Designing a minibinder against Sigma-24

A tyrosine on a loop of Sigma-24, a bacterial sigma factor, lies at one end of our binding site, alongside two more tyrosines carried on helices. Our starting point is a 75-residue minibinder that lays its fourth helix across this surface. All the structures and binding effects here are computed, and none is measured.

The target sequence is: MSTPTETAFLKLVNQHKGILYKASRIYADSIEDREDLQQEILIQLWKSYQNFKGNSEFSTWMYRVAINTAITYLKKEKQRSKNHTDSPHHFEVQHEDYNPTKDKQLEVFYRAVQELNSLEKAVIFYFMEGMSHKDIGSNLGLSEGNARVKLNRTKEKIQQIIKKSGYEF

The starting binder is: MSALARKVEEFLKDDPEALSLFRSAISSGSKKSIRKFFNRLRRSNSPRSWDILFLILFLFFKFDDDDDDFFFADD

Substitutions are always in the binder, and each candidate is built on and compared with the baseline, the best design up to that point.

1. When Phe54His/Asp65Asn is modeled, the complex is destabilized. Phe54, on the fourth helix, rests against target Phe109, Tyr110 and Met128. Histidine keeps these partners and adds a hydrogen bond to Tyr110, but may be too polar for such greasy surroundings. In the trailing loop, Asn65 loses the aspartate's hydrogen bond to target Asn152, so either change could be responsible.

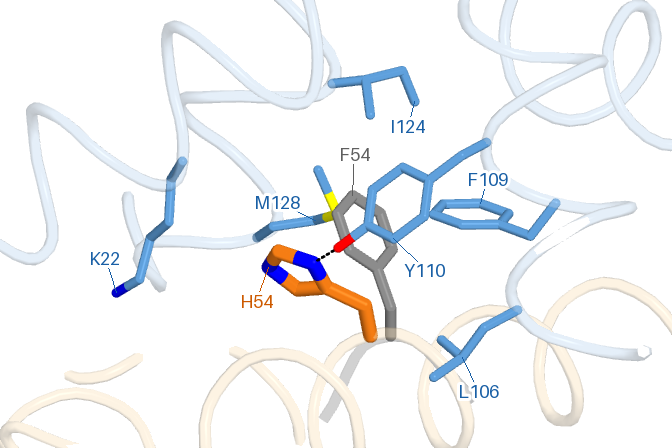
Phe54His beside target Phe109, Tyr110 and Met128, with the old side chain gray, the new one orange and target residues blue. Only one of the repeated predictions is pictured each time, with dashes for its possible hydrogen bonds; a bond that most other predictions lack is treated as absent in the text.

2. When you put Lys7Glu into the binder, predicted affinity falls. From the first helix, Lys7 forms a salt bridge with target Asp103 and a hydrogen bond to Gln105. Glutamate loses both and sets one negative charge near another, which probably explains the drop.

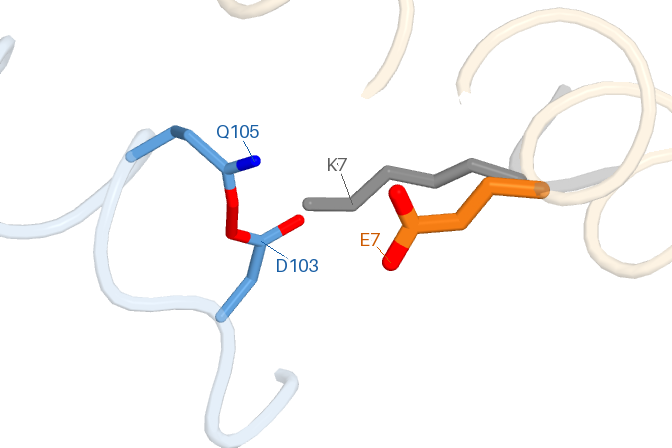
Lys7Glu with target Asp103 and Gln105.

3. Following Asp51Val/Phe72Leu, the binder is expected to bind more weakly. Asp51, on the fourth helix, hydrogen-bonds to all three target tyrosines: Tyr21, Tyr98 and Tyr110. Valine's side chain cannot, and the binder shifts, bringing it against target Leu106 and Phe109. Leu72 also gives up the phenylalanine's loop contacts with target Phe127 and Met131 through His133.

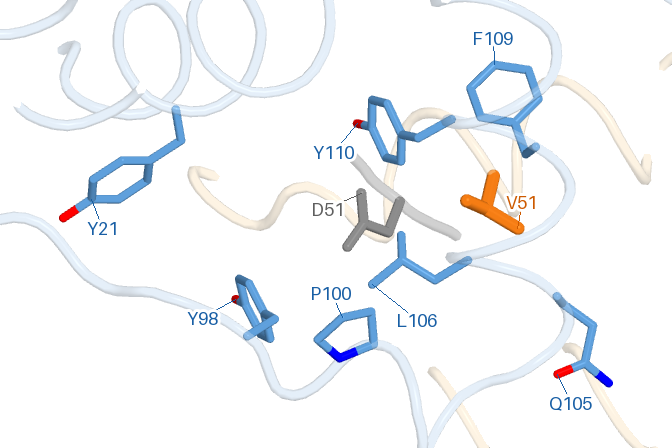
Asp51Val among target Tyr21, Tyr98, Leu106, Phe109 and Tyr110.

4. Against the target, the Asn45Ser variant is predicted to perform worse than the baseline. In the loop before the fourth helix, Asn45 hydrogen-bonds to the backbone of target Asn14, Gln15 and Gly18. Serine merely rests against target Lys17, apparently too short to replace the amide.

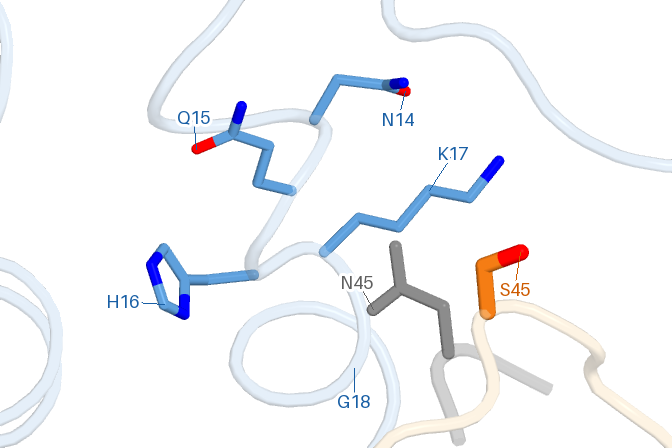
Asn45Ser beside target Asn14 through Gly18.

5. For Ser46His/Pro47Asn, the computed call is strongly unfavorable. Ser46 only grazes target Glu96, while Pro47 starts the fourth helix and nestles against target Tyr21, Glu96 and Tyr98. Losing its rigid ring may matter, but the variant has no reliable modeled placement, so we have no new contacts to interpret.

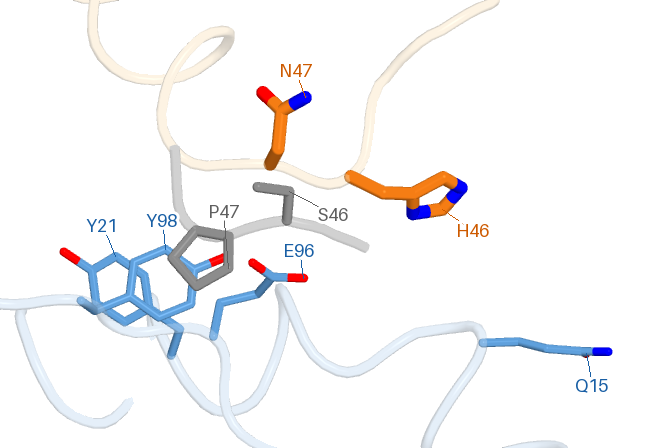
Ser46His/Pro47Asn with target Gln15, Tyr21, Glu96 and Tyr98.

6. Modeling Asp51Ile/Phe58Met gives a less stable complex. The tyrosine hydrogen bonds vanish and the binder shifts again, leaving Ile51 against target Leu106, Phe109 and Phe169. Further along the helix, position 58 trades target Phe109, Ile162 and Phe169 for Gln159. The resemblance to candidate 3 suggests that Asp51 holds the helix in register.

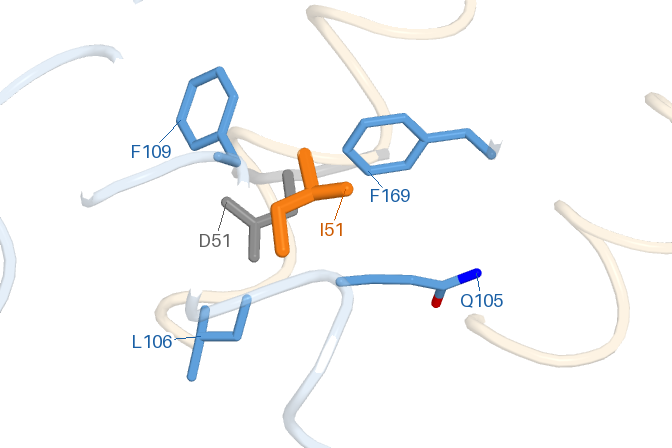
Asp51Ile near target Leu106, Phe109 and Phe169, with the old binder laid onto the new pose.

7. Put in Phe54Val/Phe71Tyr, and predicted affinity roughly holds, so the baseline stays. Valine lets go of target Tyr110 and Met128 but touches Leu106 and Phe109. In the tail, Tyr71 loses the phenylalanine's contact with target Phe127. The contacts don't explain why these losses cost so little.

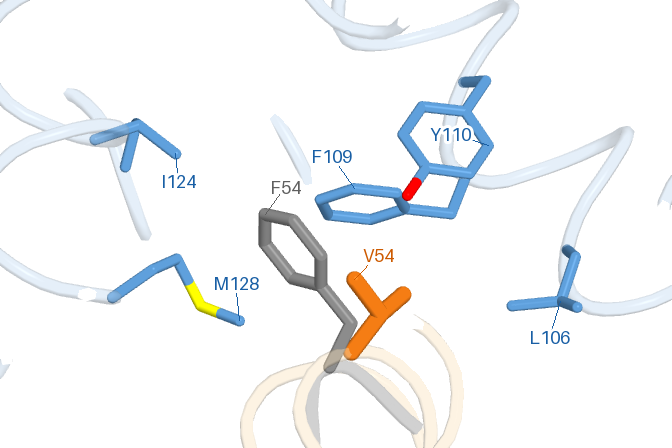
Phe54Val among target Leu106, Phe109, Tyr110 and Met128.

8. With Leu53Ser/Leu59Val, modeled binding is weaker. Position 53 only brushes target Met128, before and after. Val59 keeps the leucine's contact with target Phe169 and adds Phe109, while binder Phe58 leaves target Ile162 and Phe169 for other partners. Both new residues favor helices less than leucine does, which may unsettle the fourth helix.

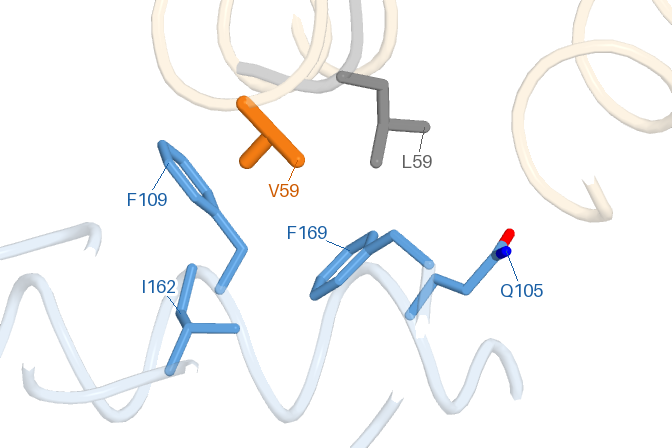
Leu59Val with target Phe109 and Phe169.

9. The Phe58Met variant is predicted to outperform the baseline, and we carry it forward. Methionine keeps target Phe109 and exchanges Ile162 and Phe169 for Ile158, while binder Phe61 gains target Lys155 and Ile158. A flexible chain may fit this hydrophobic patch better than a rigid ring. The result also points to Asp51Ile as the liability in candidate 6.

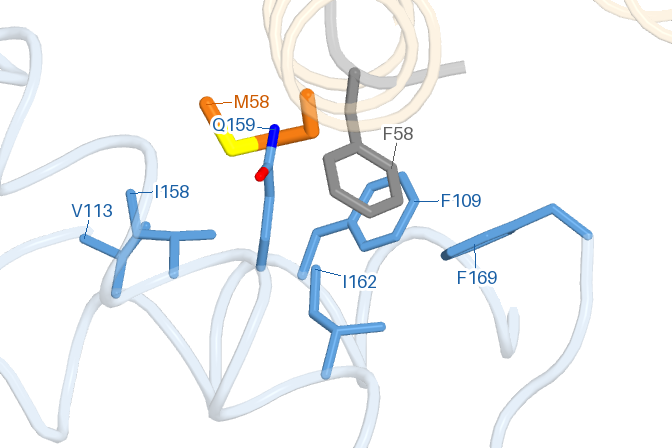
Phe58Met among target Phe109, Ile158, Ile162 and Phe169.

10. Evaluating Phe54Leu returns an unfavorable prediction. Leucine keeps target Phe109, Tyr110 and Met128 and swaps Val113 for Leu106, while binder Leu55 and Leu59 lose target Phe109. The helix may sit less snugly, but size alone is a poor explanation, since the smaller valine was tolerated in candidate 7.

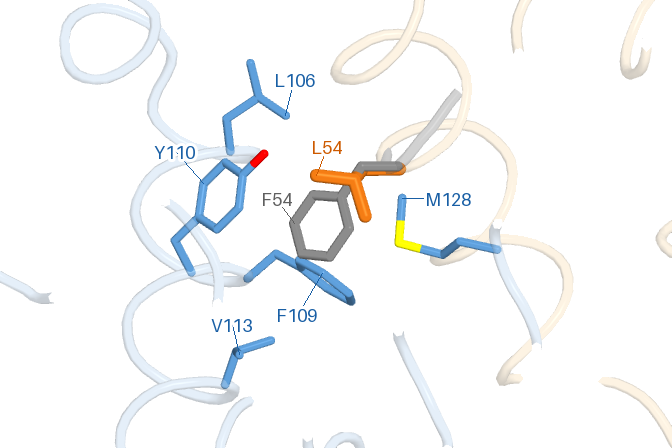
Phe54Leu with target Leu106, Phe109, Tyr110, Val113 and Met128.

11. When Lys62Leu/Asp74Arg is modeled, the complex is stabilized, and both substitutions join the baseline. Near the end of the fourth helix, Lys62 touches only target Phe169. Leucine lies against target Phe109, Lys155, Ile158 and Gln159, with a backbone hydrogen bond to the last. Position 74 has no lasting contact either way. Hydrophobic packing is a plausible source of the gain, though the charge reversal in the tail could contribute.

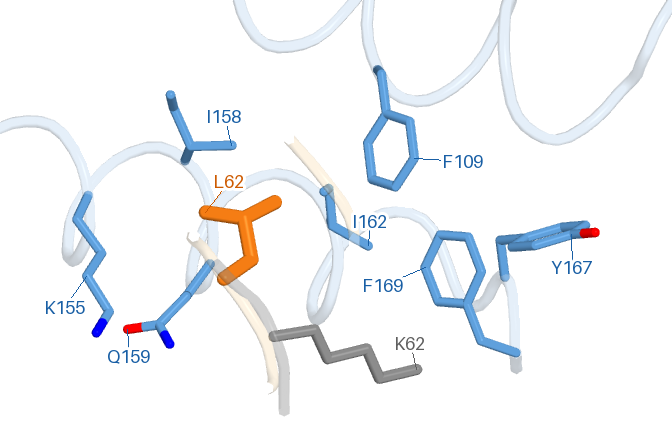
Lys62Leu among target Phe109, Lys155, Ile158, Gln159 and Phe169.

12. When you introduce Arg42Glu/Leu55Phe, computed affinity drops. From the third helix, Arg42 hydrogen-bonds to the backbone of target Met128 and lies against Glu129; glutamate holds neither, perhaps repelled by that acid. On the fourth helix, Phe55 keeps target Leu106 and Phe109 but loses Gln105. Binder Lys7 also loses its salt bridge.

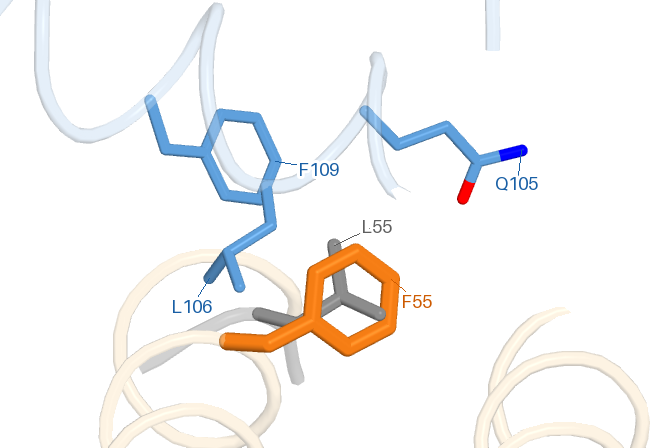
Leu55Phe with target Gln105, Leu106 and Phe109.

13. Following Trp50Phe/Asp51Pro, predicted binding is much weaker. Trp50 lies against target Tyr21, Lys22 and Met128 and hydrogen-bonds to Tyr110. Phenylalanine still finds neighbors, including target Arg25, but lacks the ring NH for that bond. Pro51 forfeits the aspartate's tyrosine bonds, scarcely reaches the target and may distort the helix.

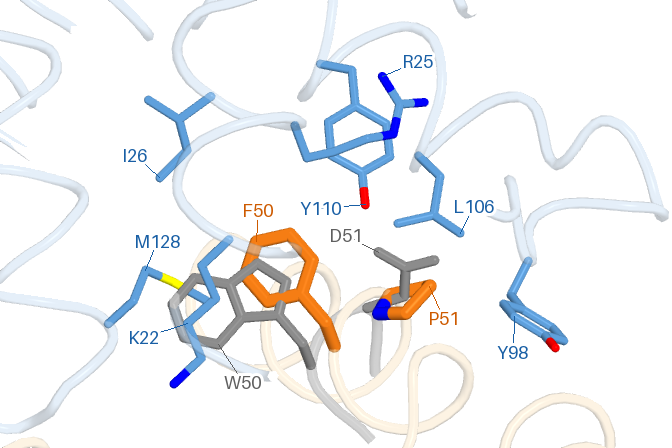
Trp50Phe/Asp51Pro near target Lys22, Arg25, Tyr98, Tyr110 and Met128.

14. The Pro47Asn/Phe54Tyr variant fares far worse than the baseline in the model. Asn47 keeps the proline's partners and adds a backbone hydrogen bond to target Glu96. Tyr54 bonds to target Glu129 and reaches Lys22, but leaves Leu106 and Val113. Its hydroxyl may draw the ring away from the hydrophobic patch, although Pro47Asn, shared with candidate 5, is also a suspect.

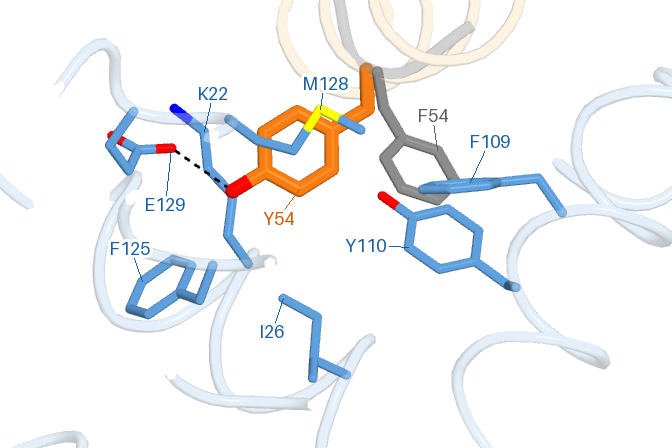
Phe54Tyr with target Lys22, Phe109, Tyr110, Met128 and Glu129.

15. For Ser44Asn/Met58Trp, the prediction is strongly unfavorable. Loop position 44 loses only a glancing touch on target Gly18. Tryptophan keeps target Phe109 and trades Phe127 for Gln105, Ile162 and Phe169, while binder Leu55, Leu59 and Phe63 all lose target Phe109. The bulky ring likely crowds its neighbors out.

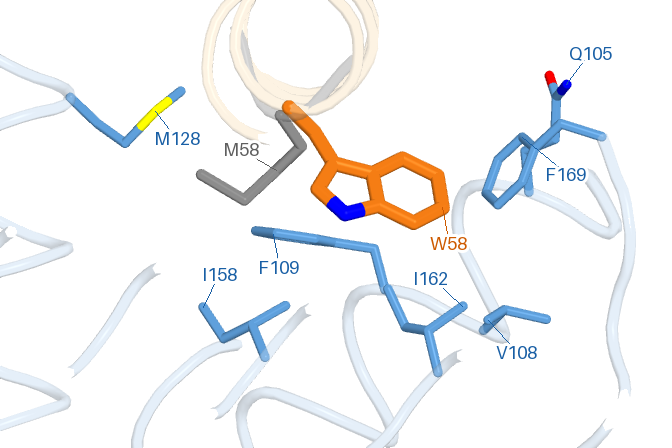
Met58Trp among target Gln105, Phe109, Ile162 and Phe169.

16. Modeling Asp51Gln/Phe61Leu destabilizes the complex greatly. Glutamine is polar, but longer and uncharged, and it keeps only target Leu106, losing every tyrosine bond. Binder Pro47 and Arg48 also come away from target Tyr98. Late in the helix, Leu61 gives up target Phe127 and Leu151 and settles by Lys155 and Ile158, which may add to the cost.

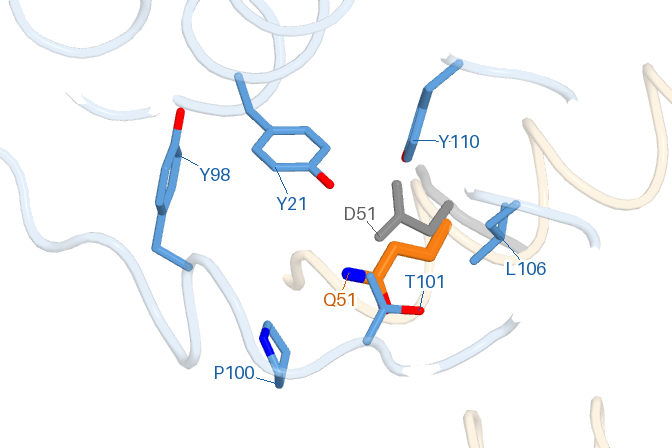
Asp51Gln with target Tyr21, Tyr98, Leu106 and Tyr110.

The best design overall is candidate 11, carrying Phe58Met/Lys62Leu/Asp74Arg. It is predicted to bind far better than the starting binder, with a confidently modeled interface.

Its sequence is: MSALARKVEEFLKDDPEALSLFRSAISSGSKKSIRKFFNRLRRSNSPRSWDILFLILMLFFLFDDDDDDFFFARD

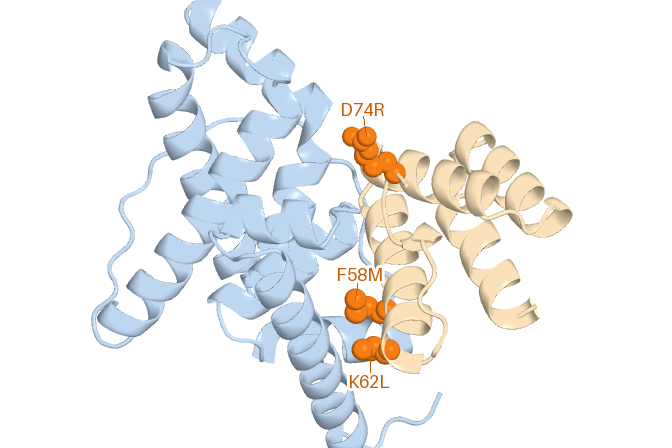
The final complex, with the target pale blue, the binder pale orange and side chains that differ from the start as orange spheres.

So what does this target want? At the tyrosine cluster, the predictions favor binder Asp51 accepting hydrogen bonds from target Tyr21, Tyr98 and Tyr110, with Pro47 and Trp50 close by. Every candidate replacing one of these three scores worse, though always with a second substitution present. Around the edges, they favor Asn45's amide against the target backbone, a positive Lys7 facing target Asp103 and, less certainly, Arg42 beside target Glu129.

Around target Phe109, the predictions favor hydrophobic side chains that fit together: phenylalanine at binder position 54, where valine may be tolerated, flexible methionine at 58, and leucine at 55, 59 and 62, with Phe61 reaching target Phe127. They argue against an acid at 7, a short serine at 45, any of the tested replacements for Asp51, and probably polar rings at 54 or tryptophan at 58. A new hydrogen bond or a larger side chain is no guarantee of better predicted binding.